# Side-chain requirements of an antibody Fv against ribosomal protein uS17

The target is bacterial uS17, an RNA-binding protein of the small ribosomal subunit. The site considered here combines strands rich in valine and glycine with neighbouring loops that carry many polar and charged residues.

Target sequence: MRKTKQGVVVSNKMEKTVVVLVERKFPHPFYGKIVSAKTKFKAHDEKNECQIGDVVEISETRPISRDKRWRITKIMGKTVIKKQHLPKTTKKEESGDSATK

The binder is an antibody Fv, and residues are numbered sequentially along its heavy and light chains, without an antibody numbering scheme.

Starting design: VH: QVQLVQSGAEVKKPGSSVKVSCKASGGDFKRLLMHWVRQAPGQGLEYLGYINPKNGKANYNEKFKGRVTITADKSTSTAYMELSSLRSEDTAVYYCAREQRGYLGPDEDYWGQGTMVTVSS VL: DVVMTQSPLSLPVTLGQPASISCRSSQSLQVIMGVTYLYWFQQRPGQSPRRLIYKVSNRDSGVPDRFSGSGSGTDFTLKISRVEAEDVGVYYCMQAFSNLWTFGQGTKLEIK

Predicted complex (target, then binder):
């Protein structure tokens, strides 16, 4: 099973390659309080679609280069917003008001 | 230093089309999205859509989908916005803009000077 | 569809007094790691818009420190600590994290 991670695109300066920042949180094994770690991954973006700030899913792949073992499988920023119930068929007055809270 | 220079003012009849150009100088034309925004006299800003010059894919505000076409020519560092089936309500100043985003550093923001399009009989 | 709603739409202010402009989104603007692409623009009379604030609270280069932005989730605020004559114009909030830009209606700031 290939590993997947979610993160935010922080660089798209290269052709077909983006840098994705992934944050993970875990309880400290000794103190128990939540700590976080952030890691940057180079991921393949074949169609040059990613923009800085996009929320993406990356999947582990065979190494494409020395630094690139991941590829973009999904751009999720808009999906996360749509999953939070963005009703296109809702009444006109709720297009930004209480119906979407 | 990035600079966006737009084509000159236009007067059009209802039912015709207009194509506004936006030439970028400085910077890396294909790395950033080119956005199009308009402003009718006395009104607020209205977003039209963008082009990704890197892959040539455009995306539009649903309100204008079907009437607006946004393209880019990487060889001349120029983006174009074409609006068809013009009405008097389309009278506005049309702006191109780009945003250079940085994750930790300041973003940079560039706007063209605007192109007045007047639609009248 | 994300809708950005500003209040007030007209803001007369006495010179030297503070001003505050509210911007509310129809959906939460939260992204992974708390980065929110919420922006404030100023348009002086007869000029193109210019950005003042990026990512909720960061001032662009050359923006006076009397301007500040704050907020999270659905509620965002632009504050001017002491309004000066050069601050006259229209202020827009805008969200951009969905790749499509959405502007608020604008707030016209005037000196009383």
């Amino acid at each position: 099973m290939r590993k997947t991670k979610q993160g935010v695109v922080v660089s798209n300066k290269m052709e077909k390659t983006v840098v994705v920042l992934v944050e993970r949180k875990f309880p400290h094994p000794f103190y128990g309080k939540i700590v976080s770690a952030k890691t940057k991954f180079k991921a393949h973006d074949e169609k040059n679609e990613c923009q800085i700030g996009d929320v993406v899913e990356i999947s582990e792949t065979r190494p494409i280069s020395r630094d690139k073992r991941w590829r973009i499988t999904k751009i999720m920023g808009k999906t996360v917003i749509k999953k939070q119930h963005l009703p296109k068929t809702t009444k006109k007055e709720e297009s930004g008001d209480s119906a979407t809270k | 230093q990035v600079q966006l220079v737009q084509s000159g003012a236009e007067v059009k009849k209802p039912g015709s089309s207009v194509k506004v150009s936006c030439k970028a100088s400085g910077g890396d034309f294909k790395r950033l999205l080119m956005h199009w925004v308009r402003q009718a006299p006395g009104q607020g800003l209205e977003y039209l859509g963008y082009i990704n010059p890197k892959n040539g894919k455009a995306n539009y505000n649903e309100k204008f989908k079907g009437r607006v076409t946004i393209t880019a020519d990487k060889s001349t560092s120029t983006a174009y916005m074409e609006l068809s089936s013009l009405r008097s309500e389309d009278t506005a100043v049309y702006y191109c803009a780009r945003e250079q985003r940085g994750y930790l550093g300041p973003d940079e923001d560039y706007w063209g000077q605007g192109t007045m399009v007047t639609v009248s009989s | 569809d994300v809708v950005m709603t500003q209040s007030p739409l007209s803001l007369p202010v006495t010179l030297g007094q503070p001003a505050s402009i509210s911007c509310r989104s129809s959906q939460s603007l939260q992204v992974i790691m708390g980065v929110t692409y919420l922006y404030w623009f100023q348009q002086r009379p007869g000029q193109s818009p210019r950005r003042l604030i990026y990512k909720v609270s960061n001032r662009d280069s050359g923006v006076p420190d009397r301007f500040s932005g704050s907020g999270s989730g659905t509620d965002f605020t632009l504050k001017i600590s002491r309004v000066e004559a050069e601050d006259v114009g229209v202020y827009y909030c805008m969200q951009a994290f969905s790749n499509l830009w959405t502007f608020g209606q604008g707030t016209k700031l005037e000196i009383k």

All structures and changes in binding described here are computed, and none is measured. Each variant adds one mutation to the running best, initially the starting design, and is compared with it.

## CDR-L1 and the target strands

The predicted outcome of light M33I is no real change in binding. Light Met33 lies against target Val8, Leu21 and Glu23. In a shifted pose, isoleucine keeps Val8 and Leu21 and exchanges Glu23 for Lys38. Either nonpolar side chain seems able to cover this hydrophobic patch, and methionine is retained.

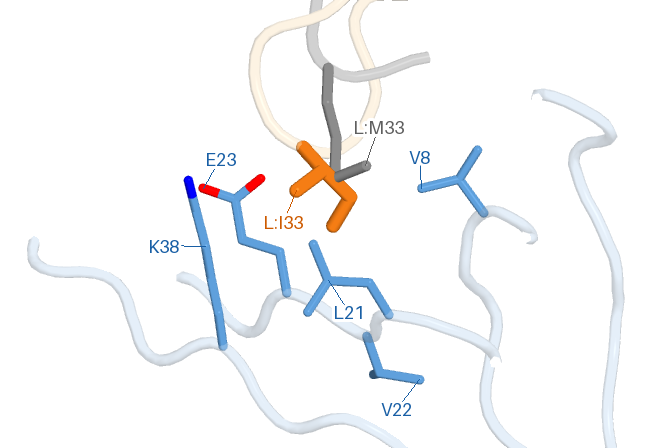
Light M33I beside target Val8, Leu21, Glu23 and Lys38, with the old side chain in gray, the new one in orange and target residues in blue. The close-ups each come from a single predicted structure, whose polar contacts are dashed; only those that persist from model to model count as bonds in the text.

Taken on its own, light V31N appears binding-neutral in the predictions. The valine has no consistent partner, and asparagine only grazes target Val55. As the pose adjusts, heavy Arg101 loses its packing against target Ile52 and approaches the similarly charged target Lys78, without evident net cost. The running best is unchanged.

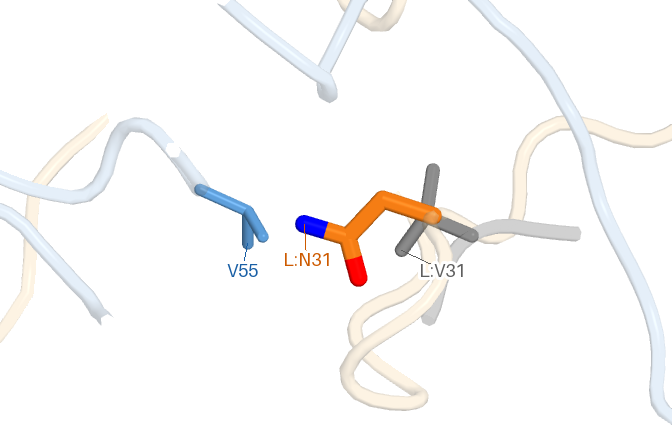
Light V31N near target Val55, with the old binder superposed on the new pose.

## CDR-H2 and the polar loops

Bearing the heavy N52R mutation, the binder is predicted to bind less strongly. Heavy Asn52 hydrogen-bonds to the backbone of target Asn48. The arginine variant cannot be placed reliably, so its contacts are unknown, but a long, charged side chain may be unable to reproduce the close approach of a short amide. Asparagine stays.

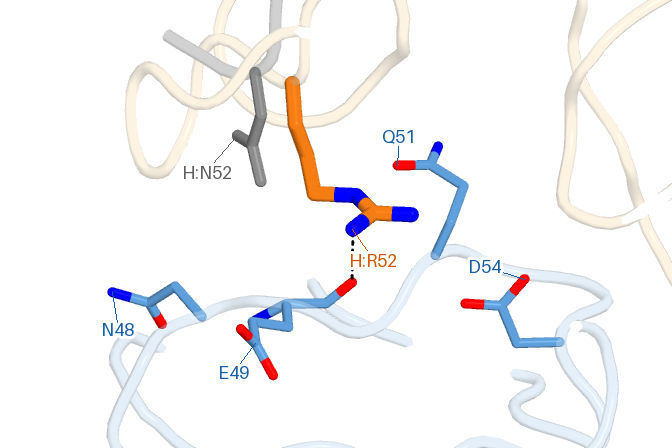
Heavy N52R with target Asn48, Glu49, Gln51 and Asp54.

In the heavy Y50T variant, the modelled interaction with the target is preserved. Heavy Tyr50 merely brushes target Lys78, and threonine makes no lasting contact. The pose moves, and the backbone of heavy Arg31 gains a hydrogen bond to target Asn12. The ring appears to contribute little, but removing it brings no advantage, and the mutation is not adopted.

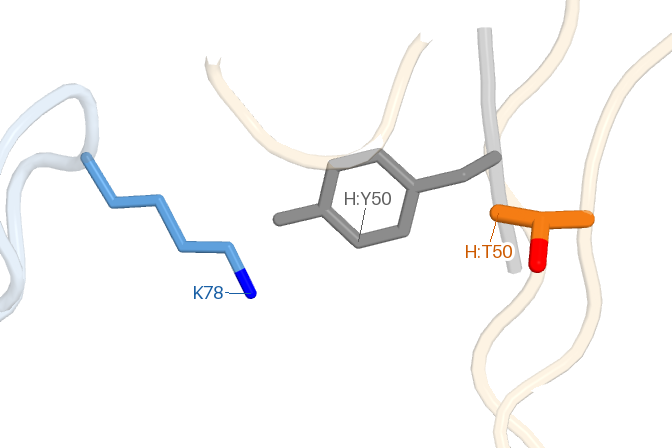
Heavy Y50T with target Lys78.

For heavy K54E, the computed verdict is a large destabilization of binding. Heavy Lys54 hydrogen-bonds to the backbone of target Asn12 and Met14 and rests against Glu15 and Asn48. No dependable pose emerges for glutamate, so the explanation rests on chemistry: a carboxylate cannot donate hydrogen bonds to backbone carbonyls, and it would probably be repelled by target Glu15. Lysine is kept.

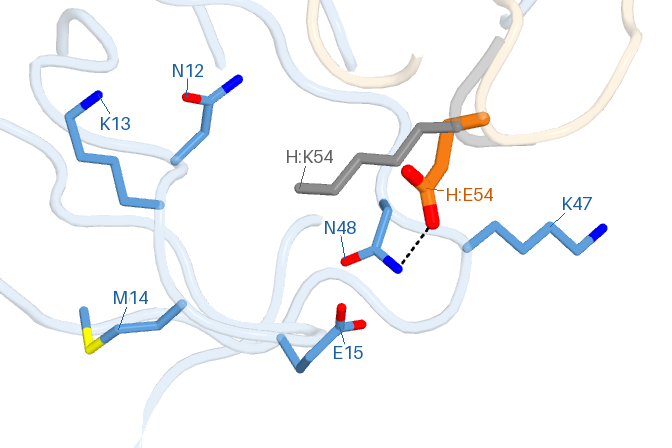
Heavy K54E with target Asn12, Met14, Glu15 and Asn48.

## CDR-L3 and the heavy-chain loops H1 and H3

The outcome of light N99R, in CDR-L3, is a predicted gain in binding. Light Asn99 hydrogen-bonds to target Asp54, whereas arginine forms a salt bridge with that residue and also reaches the backbone of target Glu49 with a hydrogen bond. Greater length and positive charge plausibly suit this acidic region, although the pose shifts and heavy Asn55 loses its bond to the backbone of target Asn48. This variant becomes the running best.

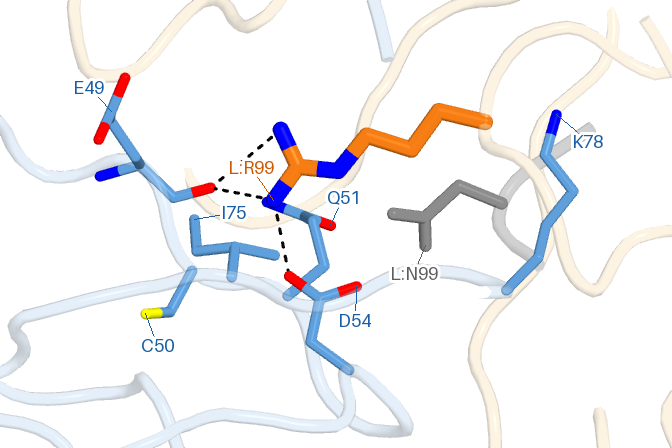
Light N99R with target Glu49, Asp54 and their neighbours.

Considered alone, heavy R31G in CDR-H1 appears neutral for predicted binding. Heavy Arg31 leans against target Lys13 and bonds through its own backbone to target Asn12. Glycine keeps that bond, which needs no side chain, and gives up the Lys13 contact, which may be worth little between two positive residues. The altered pose also brings light Arg99 near the positive target Lys78. The mutation is not carried forward.

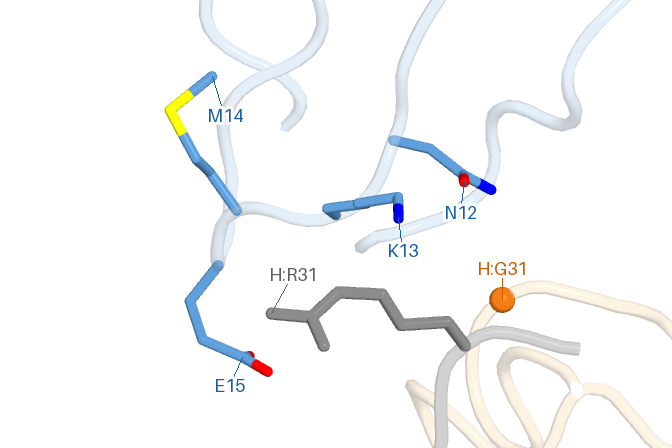
Heavy R31G beside the target loop from Asn12 to Glu15.

With heavy R101T in CDR-H3, the binder is expected to bind with about the same strength. In the current running best, heavy Arg101 sits against target Ile52, while threonine only skims Ile52 and Gly53. In the accompanying shift, heavy Arg31 gains packing against target Asn12 and heavy Tyr103 leaves target Leu21. These changes may offset one another, and arginine remains.

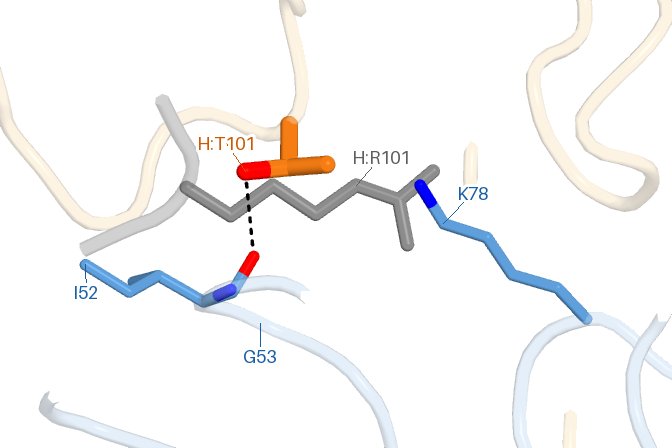
Heavy R101T with target Ile52, Gly53 and Lys78, the old binder being overlaid on the new pose.

In the light S98Y variant, the predicted interaction is strengthened. Light Ser98, in CDR-L3, has no stable target contact, but tyrosine spreads across target Gly77, Thr79 and Val80. The pose changes so that light Arg99 also forms a main-chain hydrogen bond with target Gly77 and lies against Lys78. The broad ring probably helps both by covering this loop and by settling its neighbour there. S98Y joins N99R in the running best.

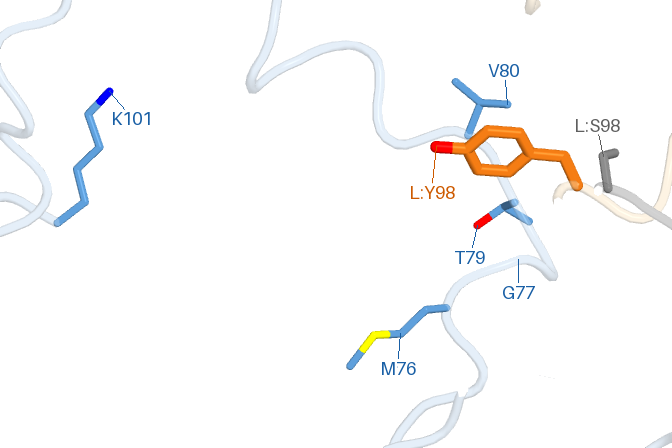
Light S98Y with target Met76, Gly77, Thr79 and Val80.

Heavy L33Y, in CDR-H1, is computed to destabilize binding. Heavy Leu33 rests against target Gln51 and makes a backbone hydrogen bond to it. Tyrosine still touches Gln51 and bonds to the backbone of target Glu49, but the pose moves, and the backbone bonds to Gln51 from both this position and heavy Arg31 disappear. The larger ring may displace the loop, costing more than its new bond supplies. Leucine is retained.

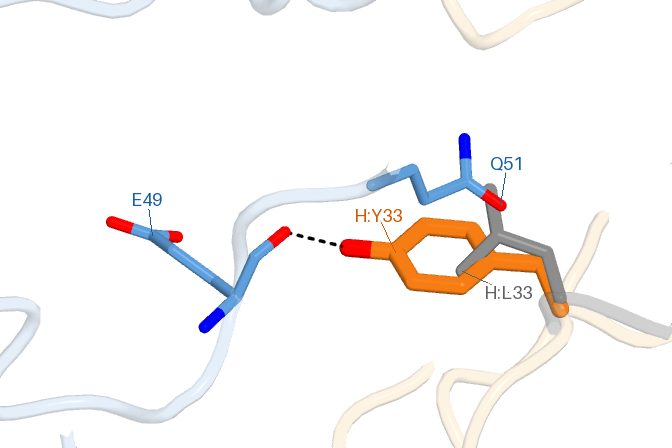
Heavy L33Y with target Glu49 and Gln51.

The predicted result of light F97N, in CDR-L3, is essentially unchanged binding. Light Phe97 covers target Val55, Met76 and Gly77, whereas asparagine has only a glancing contact with Gly77. With the change in pose, light Met33 trades target Glu23 for Gly7. The contacts do not explain why losing the ring costs so little. The running best keeps phenylalanine.

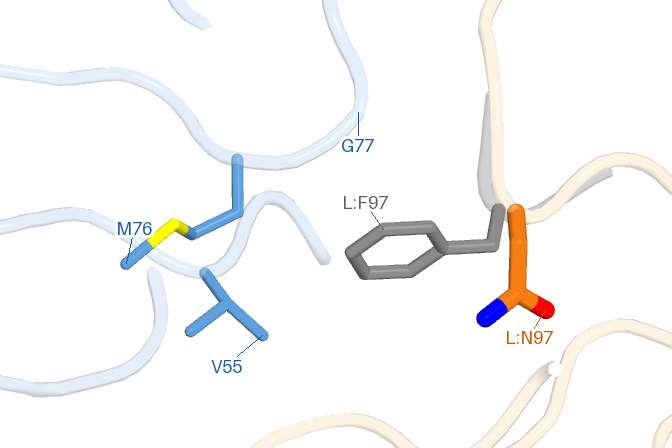
Light F97N with target Val55, Met76 and Gly77.

## Flanking positions in CDR-L1, CDR-H2 and CDR-L3

Taken by itself, light V35L in CDR-L1 appears to favor binding in the model. Valine makes no persistent contact, while leucine, which extends one carbon further, reaches target Val8. The pose shifts, and heavy Arg101 gains a hydrogen bond to the backbone of target Gly53. Fuller burial of the hydrophobic strand surface is a reasonable explanation, and V35L is added to the running best.

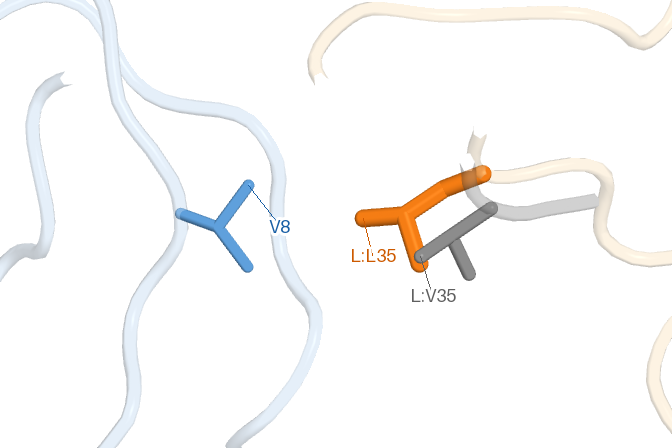
Light V35L with target Val8.

Carrying heavy N55H in CDR-H2, the binder has much the same predicted affinity. Heavy Asn55 hydrogen-bonds to the backbone of target Lys47. Histidine instead lies against and bonds to target Glu49, which also gains a salt bridge with light Arg99. In exchange, heavy Lys30 loses its salt bridge to target Glu15, and heavy Lys54 and Arg101 lose their bonds to the backbone of target Met14 and Gly53, respectively. The trade seems even, and asparagine stays.

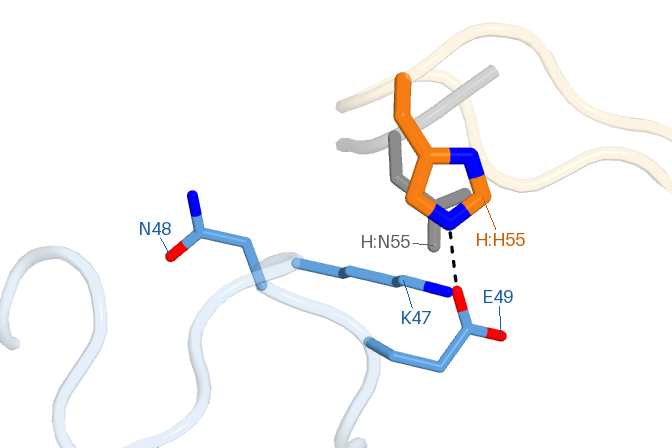
Heavy N55H with target Lys47, Asn48 and Glu49.

In the light L100I variant, the computed interaction is maintained. Neither isomer engages the target consistently from this CDR-L3 position. The bond from heavy Arg101 to the backbone of target Gly53 is again lost without penalty, suggesting that it matters little by itself. The running best is unaltered.

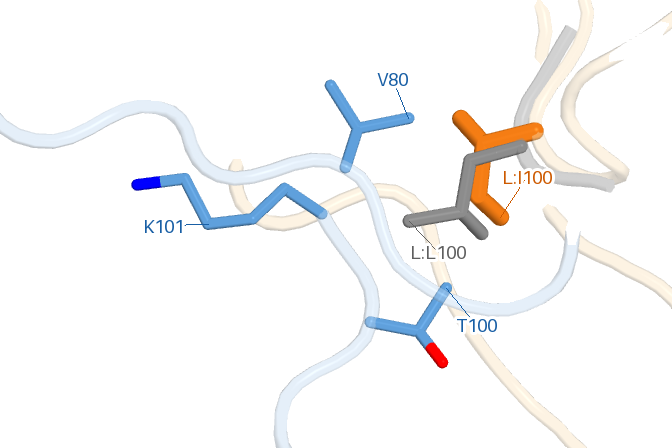
Light L100I with target Val80, Thr100 and Lys101.

## The basic residues of CDR-H1 and CDR-H3

For heavy R31E, the predicted verdict is neutral. Heavy Arg31 now makes a backbone hydrogen bond to target Gln51 and lies against the like-charged target Lys13, while glutamate only brushes target Asn12 and Gln51. The salt bridge from heavy Lys30 to target Glu15 is lost, as is the bond from heavy Arg101 to target Gly53. Relief of repulsion may compensate, although the glycine variant suggests that this side chain simply matters little. Arginine is kept.

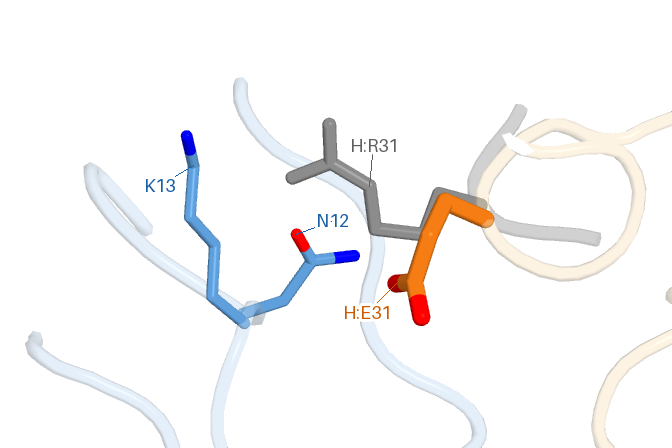
Heavy R31E with target Asn12 and Lys13.

The outcome of heavy R101N is a predicted loss of binding. Heavy Arg101 now lies along target Ile52 and Gly53 and bonds to the Gly53 backbone, whereas asparagine makes only marginal contact with these residues and Lys78. The pose shifts and light Tyr98 leaves target Gly77. New contacts from heavy Arg31, Lys54 and Asn55 to target Asn12, Glu15 and Asn48, respectively, apparently fail to compensate. The mutation is set aside.

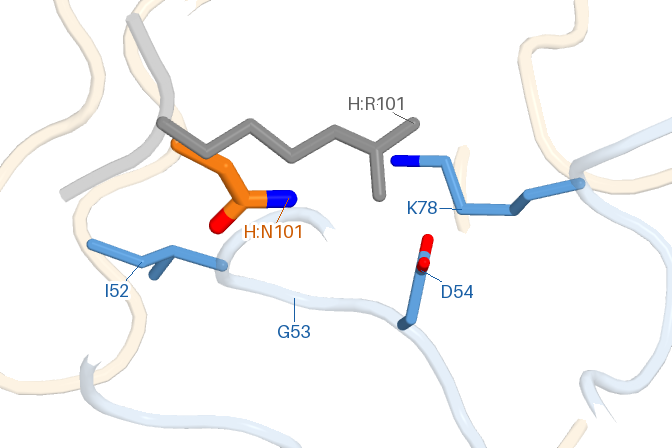
Heavy R101N with target Ile52, Gly53, Asp54 and Lys78.

On its own, heavy K30R appears to leave predicted binding unchanged. Lysine and arginine both form a salt bridge with target Glu15, as befits an exchange that conserves charge. An added backbone hydrogen bond from heavy Arg31 to target Asn12 brings no clear benefit, and lysine remains.

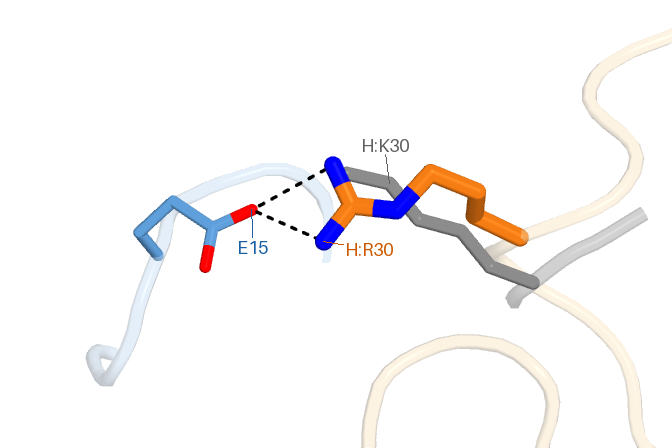
Heavy K30R with target Glu15.

Bearing heavy R101L, the binder is expected to bind less strongly. Leucine only grazes target Ile52 and Gly53, losing the arginine's close fit and hydrogen bond. In the shifted pose, heavy Arg31 gains hydrogen bonding to target Asn12, but heavy Tyr103 leaves target Val10 and light Met33 leaves target Val8. Arginine, which is retained, may help to seat the neighbouring loops. Threonine is tolerated before S98Y and V35L are present, so this role could depend on the background or on the particular replacement.

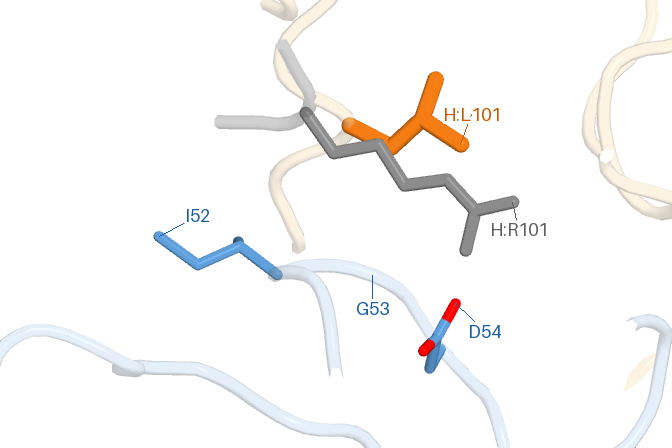
Heavy R101L with target Ile52, Gly53 and Asp54.

## The interface as a whole

The best design overall carries light N99R, S98Y and V35L, with the heavy chain unchanged. Its predicted binding is far better than that of the starting design, and its interface is modelled with moderate confidence.

Final design: VH: QVQLVQSGAEVKKPGSSVKVSCKASGGDFKRLLMHWVRQAPGQGLEYLGYINPKNGKANYNEKFKGRVTITADKSTSTAYMELSSLRSEDTAVYYCAREQRGYLGPDEDYWGQGTMVTVSS VL: DVVMTQSPLSLPVTLGQPASISCRSSQSLQVIMGLTYLYWFQQRPGQSPRRLIYKVSNRDSGVPDRFSGSGSGTDFTLKISRVEAEDVGVYYCMQAFYRLWTFGQGTKLEIK

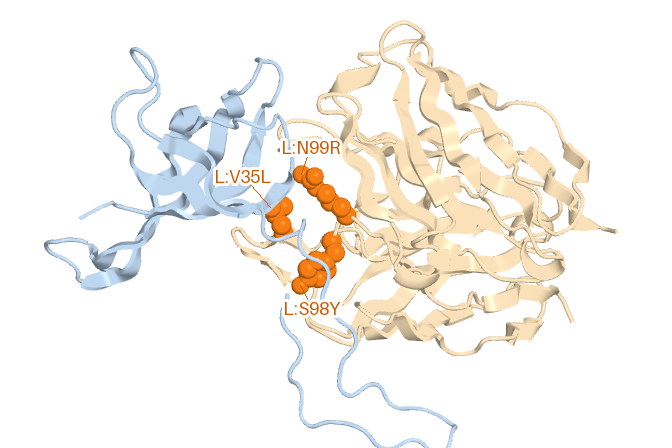
The final complex, with the target in pale blue, the binder in pale orange and the side chains that differ from the start as orange spheres.

On the light chain, the predictions favor side chains long enough to reach a chemically matching surface: arginine at 99 for target Asp54 and the Glu49 backbone, tyrosine at 98 for the target loop around Gly77 and Thr79, and leucine at 35 for target Val8. Light Ile32 and Met33 provide further nonpolar cover for the strands, with isoleucine an acceptable alternative at 33.

On the heavy chain, they favor preserving hydrogen bonds to the target backbone through a compact asparagine at 52 and a positive lysine at 54. They also favor leucine at 33 against target Gln51 and, in the final background, arginine at 101 along target Ile52 and Gly53. Heavy positions 30, 31, 50 and 55 and light positions 31, 97 and 100 tolerate the mutations examined, even where a modelled contact disappears.

The predictions weigh most heavily against glutamate at heavy 54, and also against arginine at heavy 52, tyrosine at heavy 33, and asparagine or leucine at heavy 101. A new contact is therefore best judged together with what it displaces elsewhere in the interface.